A proline in a surface loop, with isoleucines nearby and acidic residues to either side, marked the site addressed here on a deoxynucleoside kinase domain-containing protein from Erysipelotrichaceae. The binder was a nanobody of 121 residues. All structures and binding outcomes were computed predictions, with no measured affinities behind them.

Target sequence: MNNLIKEQENELIQWLESKIEAKKNSPFFIAIDGRCASGKTTLAASLMNHFKDRVTLLHMDDYYLRMEQRTPERYAAPGENVDHERFLEQVLIPASQNQDYISQIMLCPDLILDEPKIYSPSQVMIIEGSYSFHPSLFDYYDVSLFLDIGPETQMQRIIQRNGEMKAKQFRDRWIPLEEKYIASLKPYEKADRVLISE

Starting nanobody: QVQLVESGGGLVQAGGSLRLSCAASGFTSNRYIMYWYRQAPGKEREWVAAILGSTGTTRYADSVKGRFTISRDNAKNTVYLQMNSLKPEDTAVYYCNVAILNPDNTTDEYWGQGTQVTVSA

A model of the two together, with the target as the first chain:
């Protein structure tokens, strides 16, 4: 309960259910964007536990940039640290049409695309990860949630989860890229709800 | 019983062409993805091409893109791999595979026996 009060989570879930019921045509898209270590994974897990067989969870981390996309120009542009083009083509477009889709995730550490795999869209589709509100993706979402966190708590959680050596990579590379995205594109201003972890 | 039978393998000179066939039986759903995989001596099996049964959407591994074409005949439930501009590096046993989608987004996978393709210099 350290990220969200349980009563607030229950209210959020009931609100989501009312939105899902109001949309007669499946699937229903819920996007969860936010700062790293803000509790996006924990919220997604709670929603998965509630929706059970009705839900598919997709992680933007599975759509990391291909080797040929990793240019200084791409990393300099705000919000371009994910392969939103692949996610849009492989997942959002066919799923929004209620079609079976073929998806390829990025395999680390070799940075090779996995074999294509077939999926069916569920009634509820959760897209979780930083950069989820990229402008090319945003209009596909029925509900958008942005999770925020203070910088001291964020770094403490990163150290606790990843250790101090990897926390340096977050501090020096990944957090600055996220902050460029957030400052430039202001995804929290577009969100239906902003949830603050403290 | 789901069965996959490959045919069309053989010996060919570099620059030549071959067409592989995979006859599938024992299922009626169009909710599947069919693959060609290959395994060269001393190497791990790798996917080569894939086709979605419902829409005909295709995917190719980078090593074969532009040279190989996967296609299907839905009436016969048969998938083909047209291999052009063959290279010695394409020498492998080629396997047909189908993954049939279940309602819970799991798949049931089935493999053919494989057909040898040998590309001589």

Numbering ran sequentially along each chain, without an antibody scheme. In the starting model, the nanobody's CDR1, CDR2 and framework met the target's Pro116, with Ile102 and Ile118 alongside and polar contacts at Asp100, Glu115 and Ser120. Each round changed the best nanobody so far, called the parent, and was judged against it.

## Round 1: Tyr35Leu + Asn102Gly

Tyr35 in CDR1 lay against the target's Pro116 and hydrogen-bonded to its backbone, while Asn102 in CDR3 had no lasting contact. With Tyr35Leu + Asn102Gly, the predicted hold on the target tightened, and the variant became the parent.

Leu35 only grazed Pro116, and Gly102 stayed clear. Elsewhere, the binder's Ile33, Ala50 and Leu52 gained contact with the target's Lys117, Pro116 and Tyr101, respectively, while binder Leu101 left target Tyr119. Removing the ring may have let the surfaces settle closer, although neither change was tested alone.

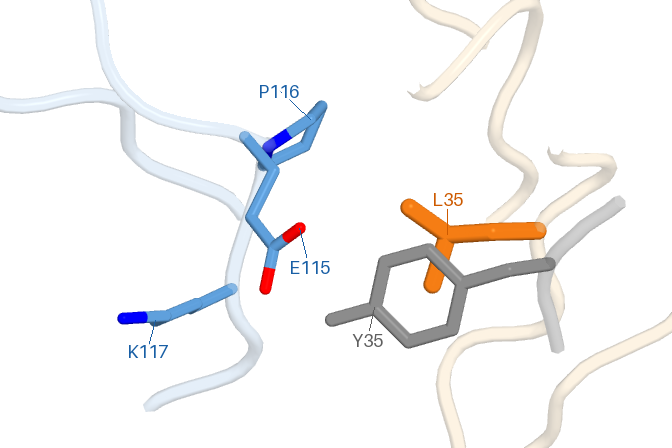
Tyr35Leu beside target Glu115, Pro116 and Lys117, with the old side chain gray, the new one orange and target residues blue. Each close-up shows one of several predicted models, with close polar atoms joined by dashes; the text counts only contacts that most of the models share.

## Round 2: Arg59Leu

Arg59 in CDR2 rested on the target's Pro116 without forming a salt bridge. In the prediction, the Arg59Leu variant seemed to bind more strongly than the parent, and it was carried forward.

Leu59 kept Pro116 and also reached target Ile102 and Gln104, while the binder's Thr55 met target Gln99. A branched hydrocarbon probably suited this largely nonpolar patch better than a flexible side chain with an unpaired charge.

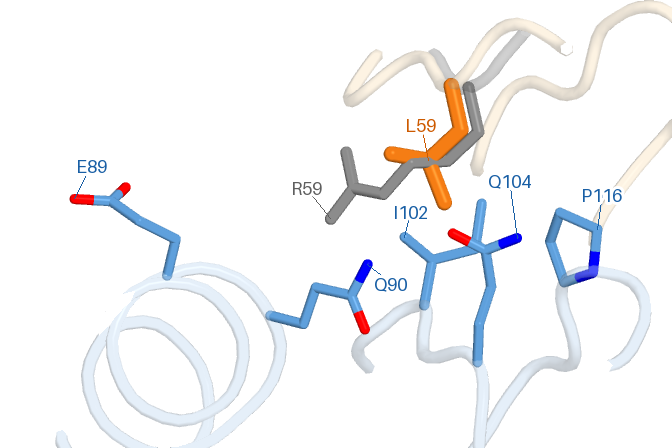
Arg59Leu with target Glu89, Gln90, Ile102, Gln104 and Pro116.

## Round 3: Leu35Gln

In the new parent, Leu35 of CDR1 sat against the target's Pro116. Leu35Gln was expected to leave binding about as it was, so leucine stayed.

Gln35 brushed the proline only lightly, and the contacts of binder Ile33 with target Lys117 and binder Ala50 with Pro116 disappeared. Those contacts were apparently dispensable, and a moderate size may have mattered more at position 35 than hydrophobicity.

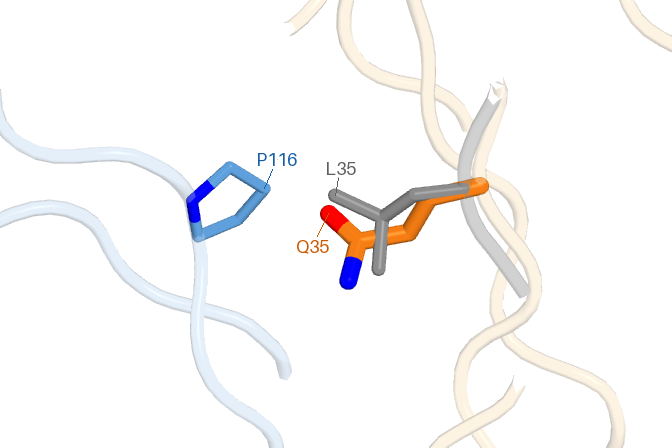
Leu35Gln next to target Pro116.

## Round 4: Ile33Trp + Leu101Tyr

Ile33 in CDR1 nestled among the target's Ile102, Pro116, Lys117 and Ile118, and Leu101 in CDR3 leaned on Ile118. The predicted outcome of Ile33Trp + Leu101Tyr for target engagement was a large loss, and the pair was dropped.

The nanobody shifted position. Trp33 hydrogen-bonded to the backbone of target Met67 and Arg70 and lay against Glu68 and Arg70, while the new tyrosine met Met67 and Arg70. Binder Tyr37, Leu52 and Thr55 lost packing contacts. The original interface probably could not accommodate the added bulk, though the blame could not be divided between the rings.

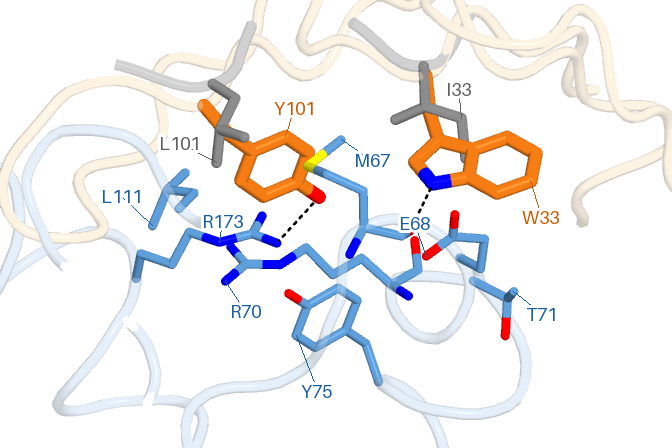
Ile33Trp + Leu101Tyr, with the old binder laid onto the new pose, near target Met67, Glu68, Arg70, Thr71, Tyr75, Leu111 and Arg173.

## Round 5: Tyr32Trp + Leu101Gly

Tyr32 in CDR1 skimmed the target's Ile118, which Leu101 in CDR3 contacted more fully. Compared with the parent, Tyr32Trp + Leu101Gly produced looser modelled binding and was not kept.

Trp32 remained just as marginal, and Gly101 made no steady contact. Uncovering Ile118 or making CDR3 more flexible could have been the cost, but a contribution from the tryptophan could not be excluded.

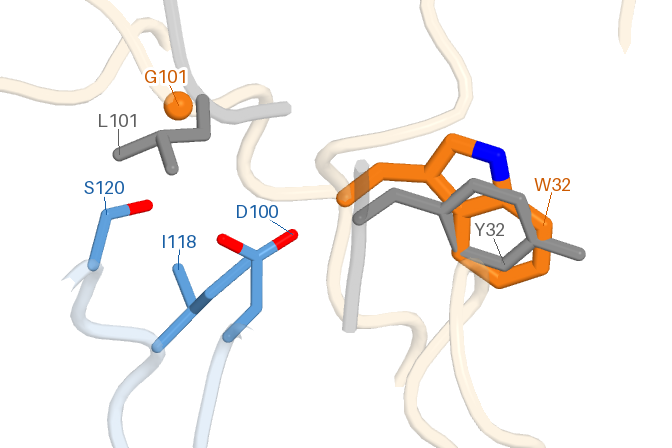
Tyr32Trp + Leu101Gly with target Asp100, Ile118 and Ser120.

## Round 6: Ala99Arg

Ala99 in CDR3 only just reached the target's Ile118. Benchmarked against the parent, the Ala99Arg variant ranked about equally for predicted binding, and the parent stood.

Arg99 formed a salt bridge with target Glu115 and a hydrogen bond to the Pro116 backbone. The cost of stripping water from charged groups and restraining a long side chain may have cancelled their benefit.

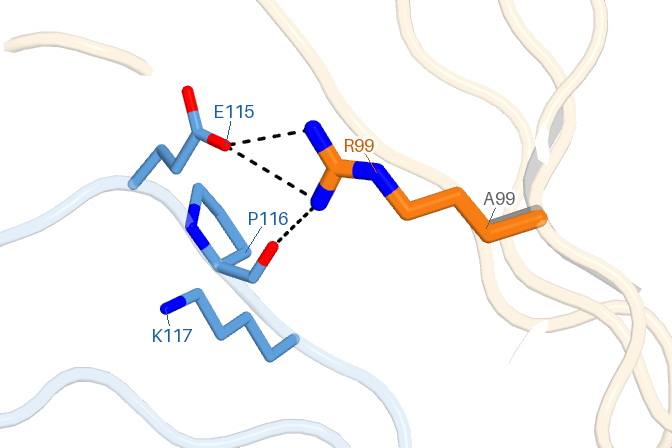
Ala99Arg with target Glu115, Pro116 and Lys117.

## Round 7: Ala99Thr

The same CDR3 alanine, at the fringe of target Ile118, was changed again. With Ala99Thr, the computed hold on the target was essentially unchanged, so alanine was retained.

Thr99 made fuller contact with Ile118, while binder Thr55 lost target Gln99. Since alanine, arginine and threonine fared alike, the binder's position 99 appeared to be permissive.

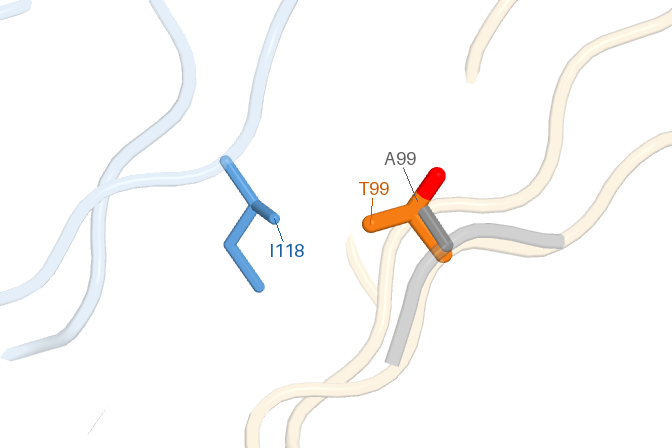
Ala99Thr beside target Ile118.

## Round 8: Leu52Met

Leu52 in CDR2 lay against the target's Tyr101 and Ile118. The Leu52Met variant seemed, as modelled, to bind about as strongly as the parent and was not adopted.

Met52 kept both partners and added target Asp100 and Ile102. However, binder Ile33 lost target Lys117, binder Thr55 lost target Gln99, and the binder's Glu109 came near the like-charged target Glu115. Methionine, flexible and close to leucine in volume, probably filled the space equally well, with gains and losses balancing.

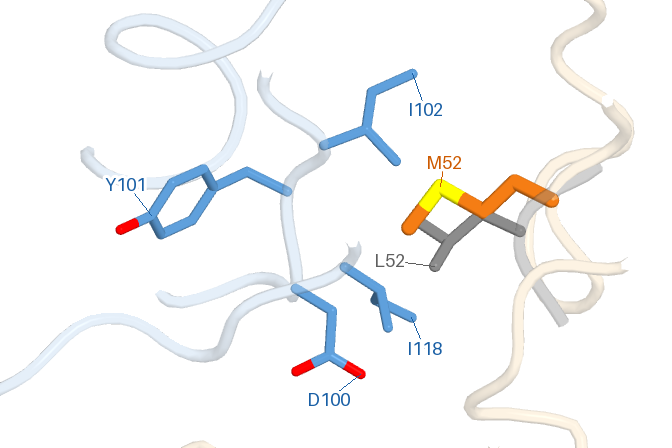
Leu52Met among target Asp100, Tyr101, Ile102 and Ile118.

## Round 9: Leu101Lys

Leu101 in CDR3 covered part of the target's Ile118. Leu101Lys was expected to make little difference to binding, and the parent was kept.

Lys101 held on to Ile118 and extended to target Tyr119. Binder Thr55 lost target Gln99, and the binder's Asp62 no longer sat near the like-charged target Glu68. The hydrocarbon stem of lysine plausibly stood in for leucine while its charge stayed in water.

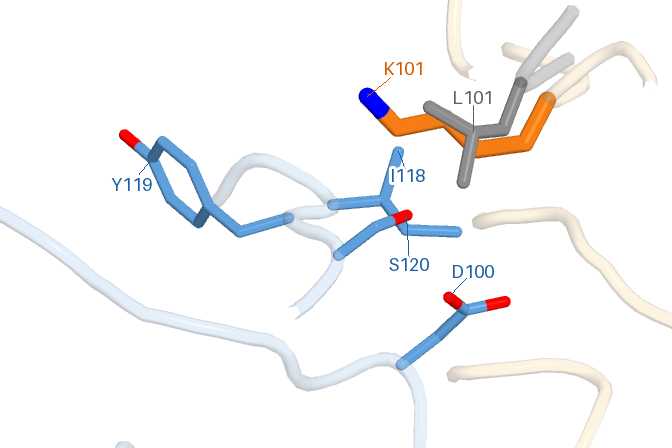
Leu101Lys with target Asp100, Ile118, Tyr119 and Ser120.

## Round 10: Ser54Thr

Ser54 in CDR2 made glancing contact with the target's Asp100. For predicted engagement of the target, Ser54Thr brought no real change, and serine remained.

Thr54 was equally peripheral. Its extra methyl group apparently found nothing to bury itself against.

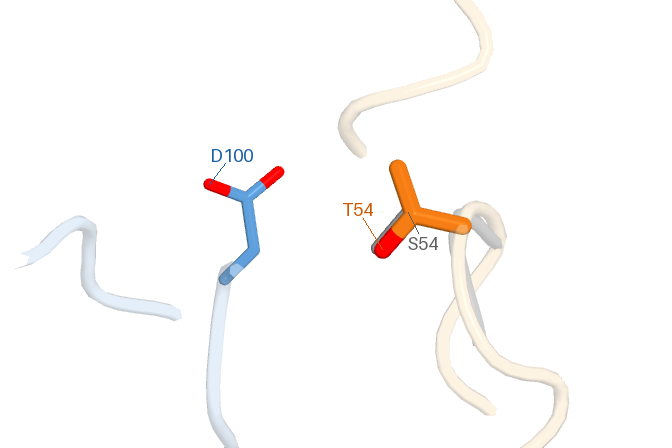
Ser54Thr near target Asp100.

## Round 11: Tyr32Gln

Tyr32 in CDR1 lay at the very edge of target Ile118. Set against the parent, Tyr32Gln gave roughly equivalent computed binding and was not carried forward.

Gln32 kept the same faint contact. The aromatic ring therefore seemed unnecessary, at least when another sizeable side chain took its place.

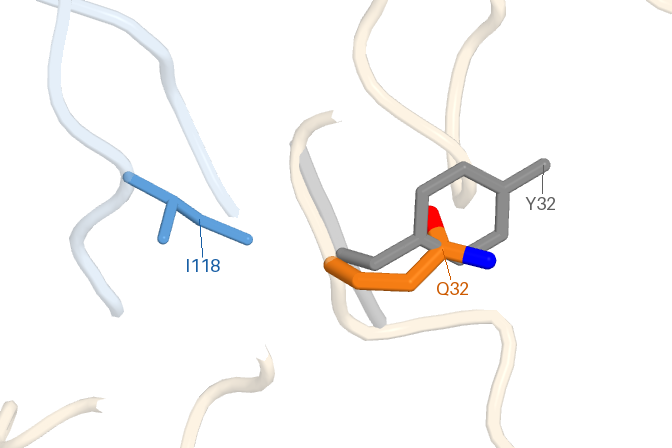
Tyr32Gln near target Ile118.

## Round 12: Asn105Ser

Asn105 in CDR3 had hydrogen-bonded to the backbone of target Ser120 in the starting design, but only grazed that residue in the parent. The Asn105Ser variant ranked about level with the parent for predicted binding and did not replace it.

The shorter Ser105 had no persistent target contact, which suggested that the asparagine had been contributing little.

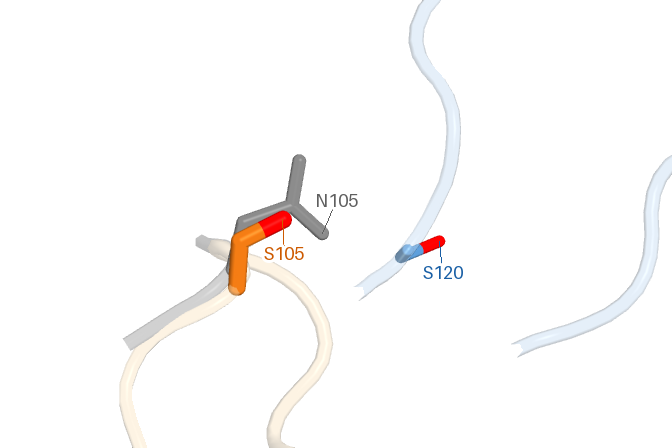
Asn105Ser near target Ser120.

## Round 13: Leu35Phe + Thr107Ile

Leu35 in CDR1 rested on the target's Pro116, and Thr107 in CDR3 brushed Ile118. With Leu35Phe + Thr107Ile, the predicted hold loosened sharply, and both changes were discarded.

Phe35 still met Pro116, and Ile107 remained marginal. Packing was lost between binder Ile33 and target Lys117, binder Tyr37 and target Glu115, and binder Ala50 and Pro116. A ring at position 35 may have propped the surfaces apart, consistent with round 1. Some of those contacts had also vanished harmlessly in round 3, however, and a cost from Thr107Ile remained possible.

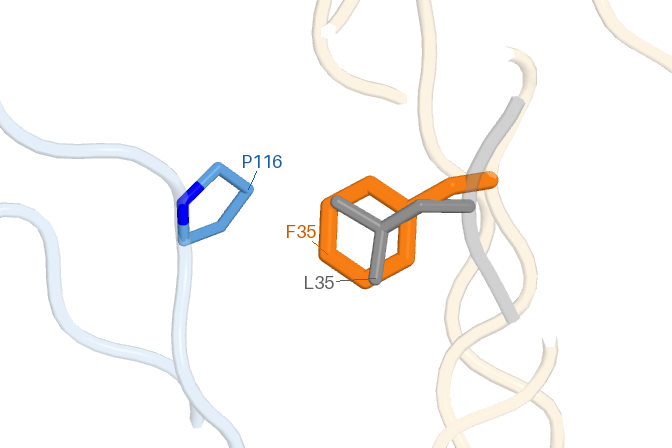
Leu35Phe against target Pro116.

## Round 14: Tyr32Gly + Pro103Ala

Tyr32 in CDR1 scarcely reached the target's Ile118, and Pro103 in CDR3 had no regular contact. The Tyr32Gly + Pro103Ala variant seemed to bind less strongly than the parent in the prediction and was set aside.

Gly32 stayed marginal, Ala103 stayed clear, and binder Ile33 lost target Lys117. The contacts explained little. Adding glycine and removing proline both free the backbone, so either change might have left a loop less well ordered for binding.

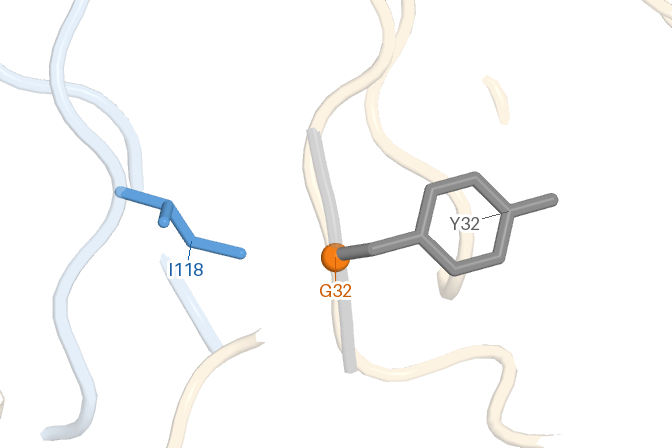
Tyr32Gly near target Ile118.

## Round 15: Ile33Phe

Ile33 in CDR1 sat amid the target's Ile102, Pro116, Lys117 and Ile118. Ile33Phe was expected to weaken binding, so isoleucine was kept.

Phe33 touched the same residues, but binder Ala50 came away from Pro116. With this change isolated, shape was the likely cause: a broad, flat ring probably fitted less snugly than the compact, branched isoleucine.

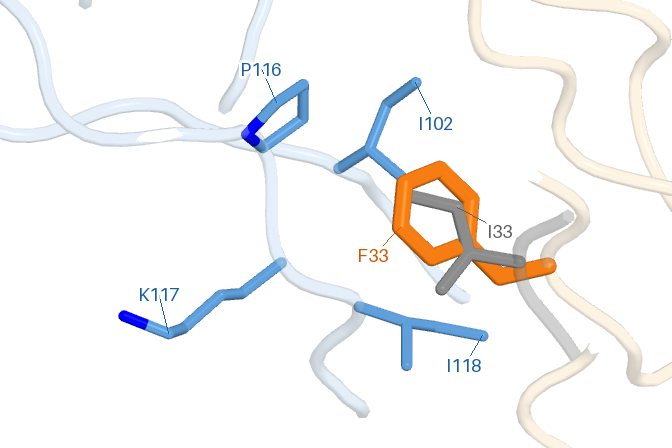
Ile33Phe among target Ile102, Pro116, Lys117 and Ile118.

## Round 16: Leu52Trp

Leu52 in CDR2 bridged the target's Tyr101 and Ile118. The outcome of Leu52Trp for predicted engagement was a large loss, and the change was rejected.

The variant could not be placed reliably on the target, so no new contacts could be assigned. Given that methionine had been tolerated, the rigid indole was probably too large for the space.

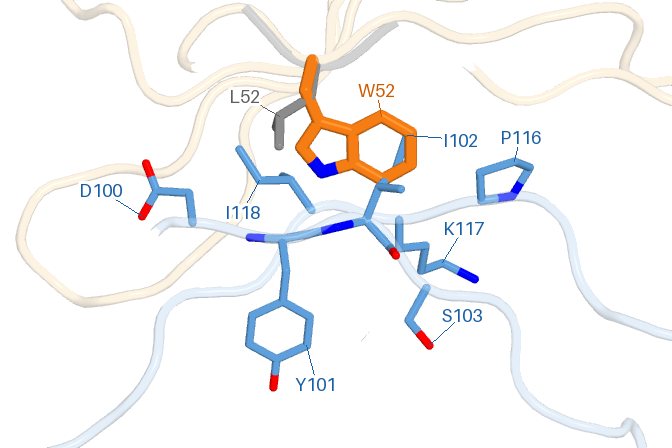
Leu52Trp laid onto the earlier design's pose, with target Asp100, Tyr101, Ile102, Ser103, Pro116, Lys117 and Ile118.

## Round 17: Arg31Ile + Ile33Ser

In CDR1, Arg31 formed a salt bridge with the target's Asp100 and a hydrogen bond to Ser120, while Ile33 lay among Ile102, Pro116, Lys117 and Ile118. Compared with the parent, Arg31Ile + Ile33Ser produced much looser predicted binding and was not kept.

No trustworthy binding arrangement emerged. Isoleucine could not supply arginine's polar bonds, and serine offered little nonpolar surface. Either loss might have been decisive.

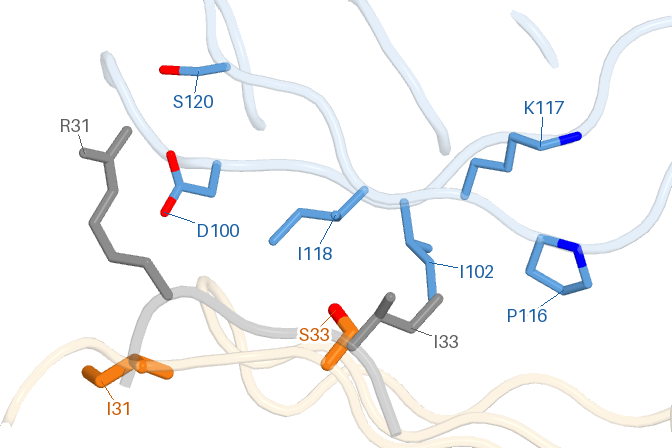
Arg31Ile + Ile33Ser laid onto the earlier design's pose, with target Asp100, Ile102, Pro116, Lys117, Ile118 and Ser120.

## The resulting design

The best design was the round 2 variant, carrying Tyr35Leu + Arg59Leu + Asn102Gly. Its predicted binding was far better than that of the starting nanobody, and its interface was modelled with confidence.

Final nanobody: QVQLVESGGGLVQAGGSLRLSCAASGFTSNRYIMLWYRQAPGKEREWVAAILGSTGTTLYADSVKGRFTISRDNAKNTVYLQMNSLKPEDTAVYYCNVAILGPDNTTDEYWGQGTQVTVSA

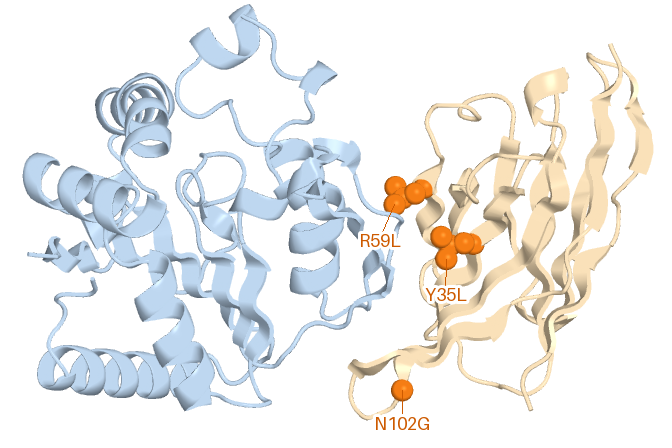
The whole final complex, with the target pale blue, the binder pale orange and side chains that differ from the start as orange spheres.

## What the predictions favored

The predictions favored medium-sized, mostly aliphatic side chains over the target's Ile102, Pro116 and Ile118. On the binder, that meant isoleucine at 33, leucine or methionine at 52, leucine or glutamine at 35, leucine or lysine at 101, and leucine at 59, the only individually demonstrated gain. Around this center, binder Arg31 paired with target Asp100 and Ser120, and framework Tyr37 and Trp47 met target Glu115, with Trp47 also covering Pro116. These were worth preserving, though none was changed alone.

The main thing to avoid was added aromatic bulk. It weakened predicted binding at binder positions 33 and 52, and was suspect at 35 and 101, where it came with other changes. Paired changes that stripped side chains from 31 and 33, or put glycine at 32 or 101, also fared worse. Single changes at the peripheral positions 32, 54, 99 and 105 made little difference, even with a new salt bridge, so the models favored a close fit at the center over extra contacts at the rim.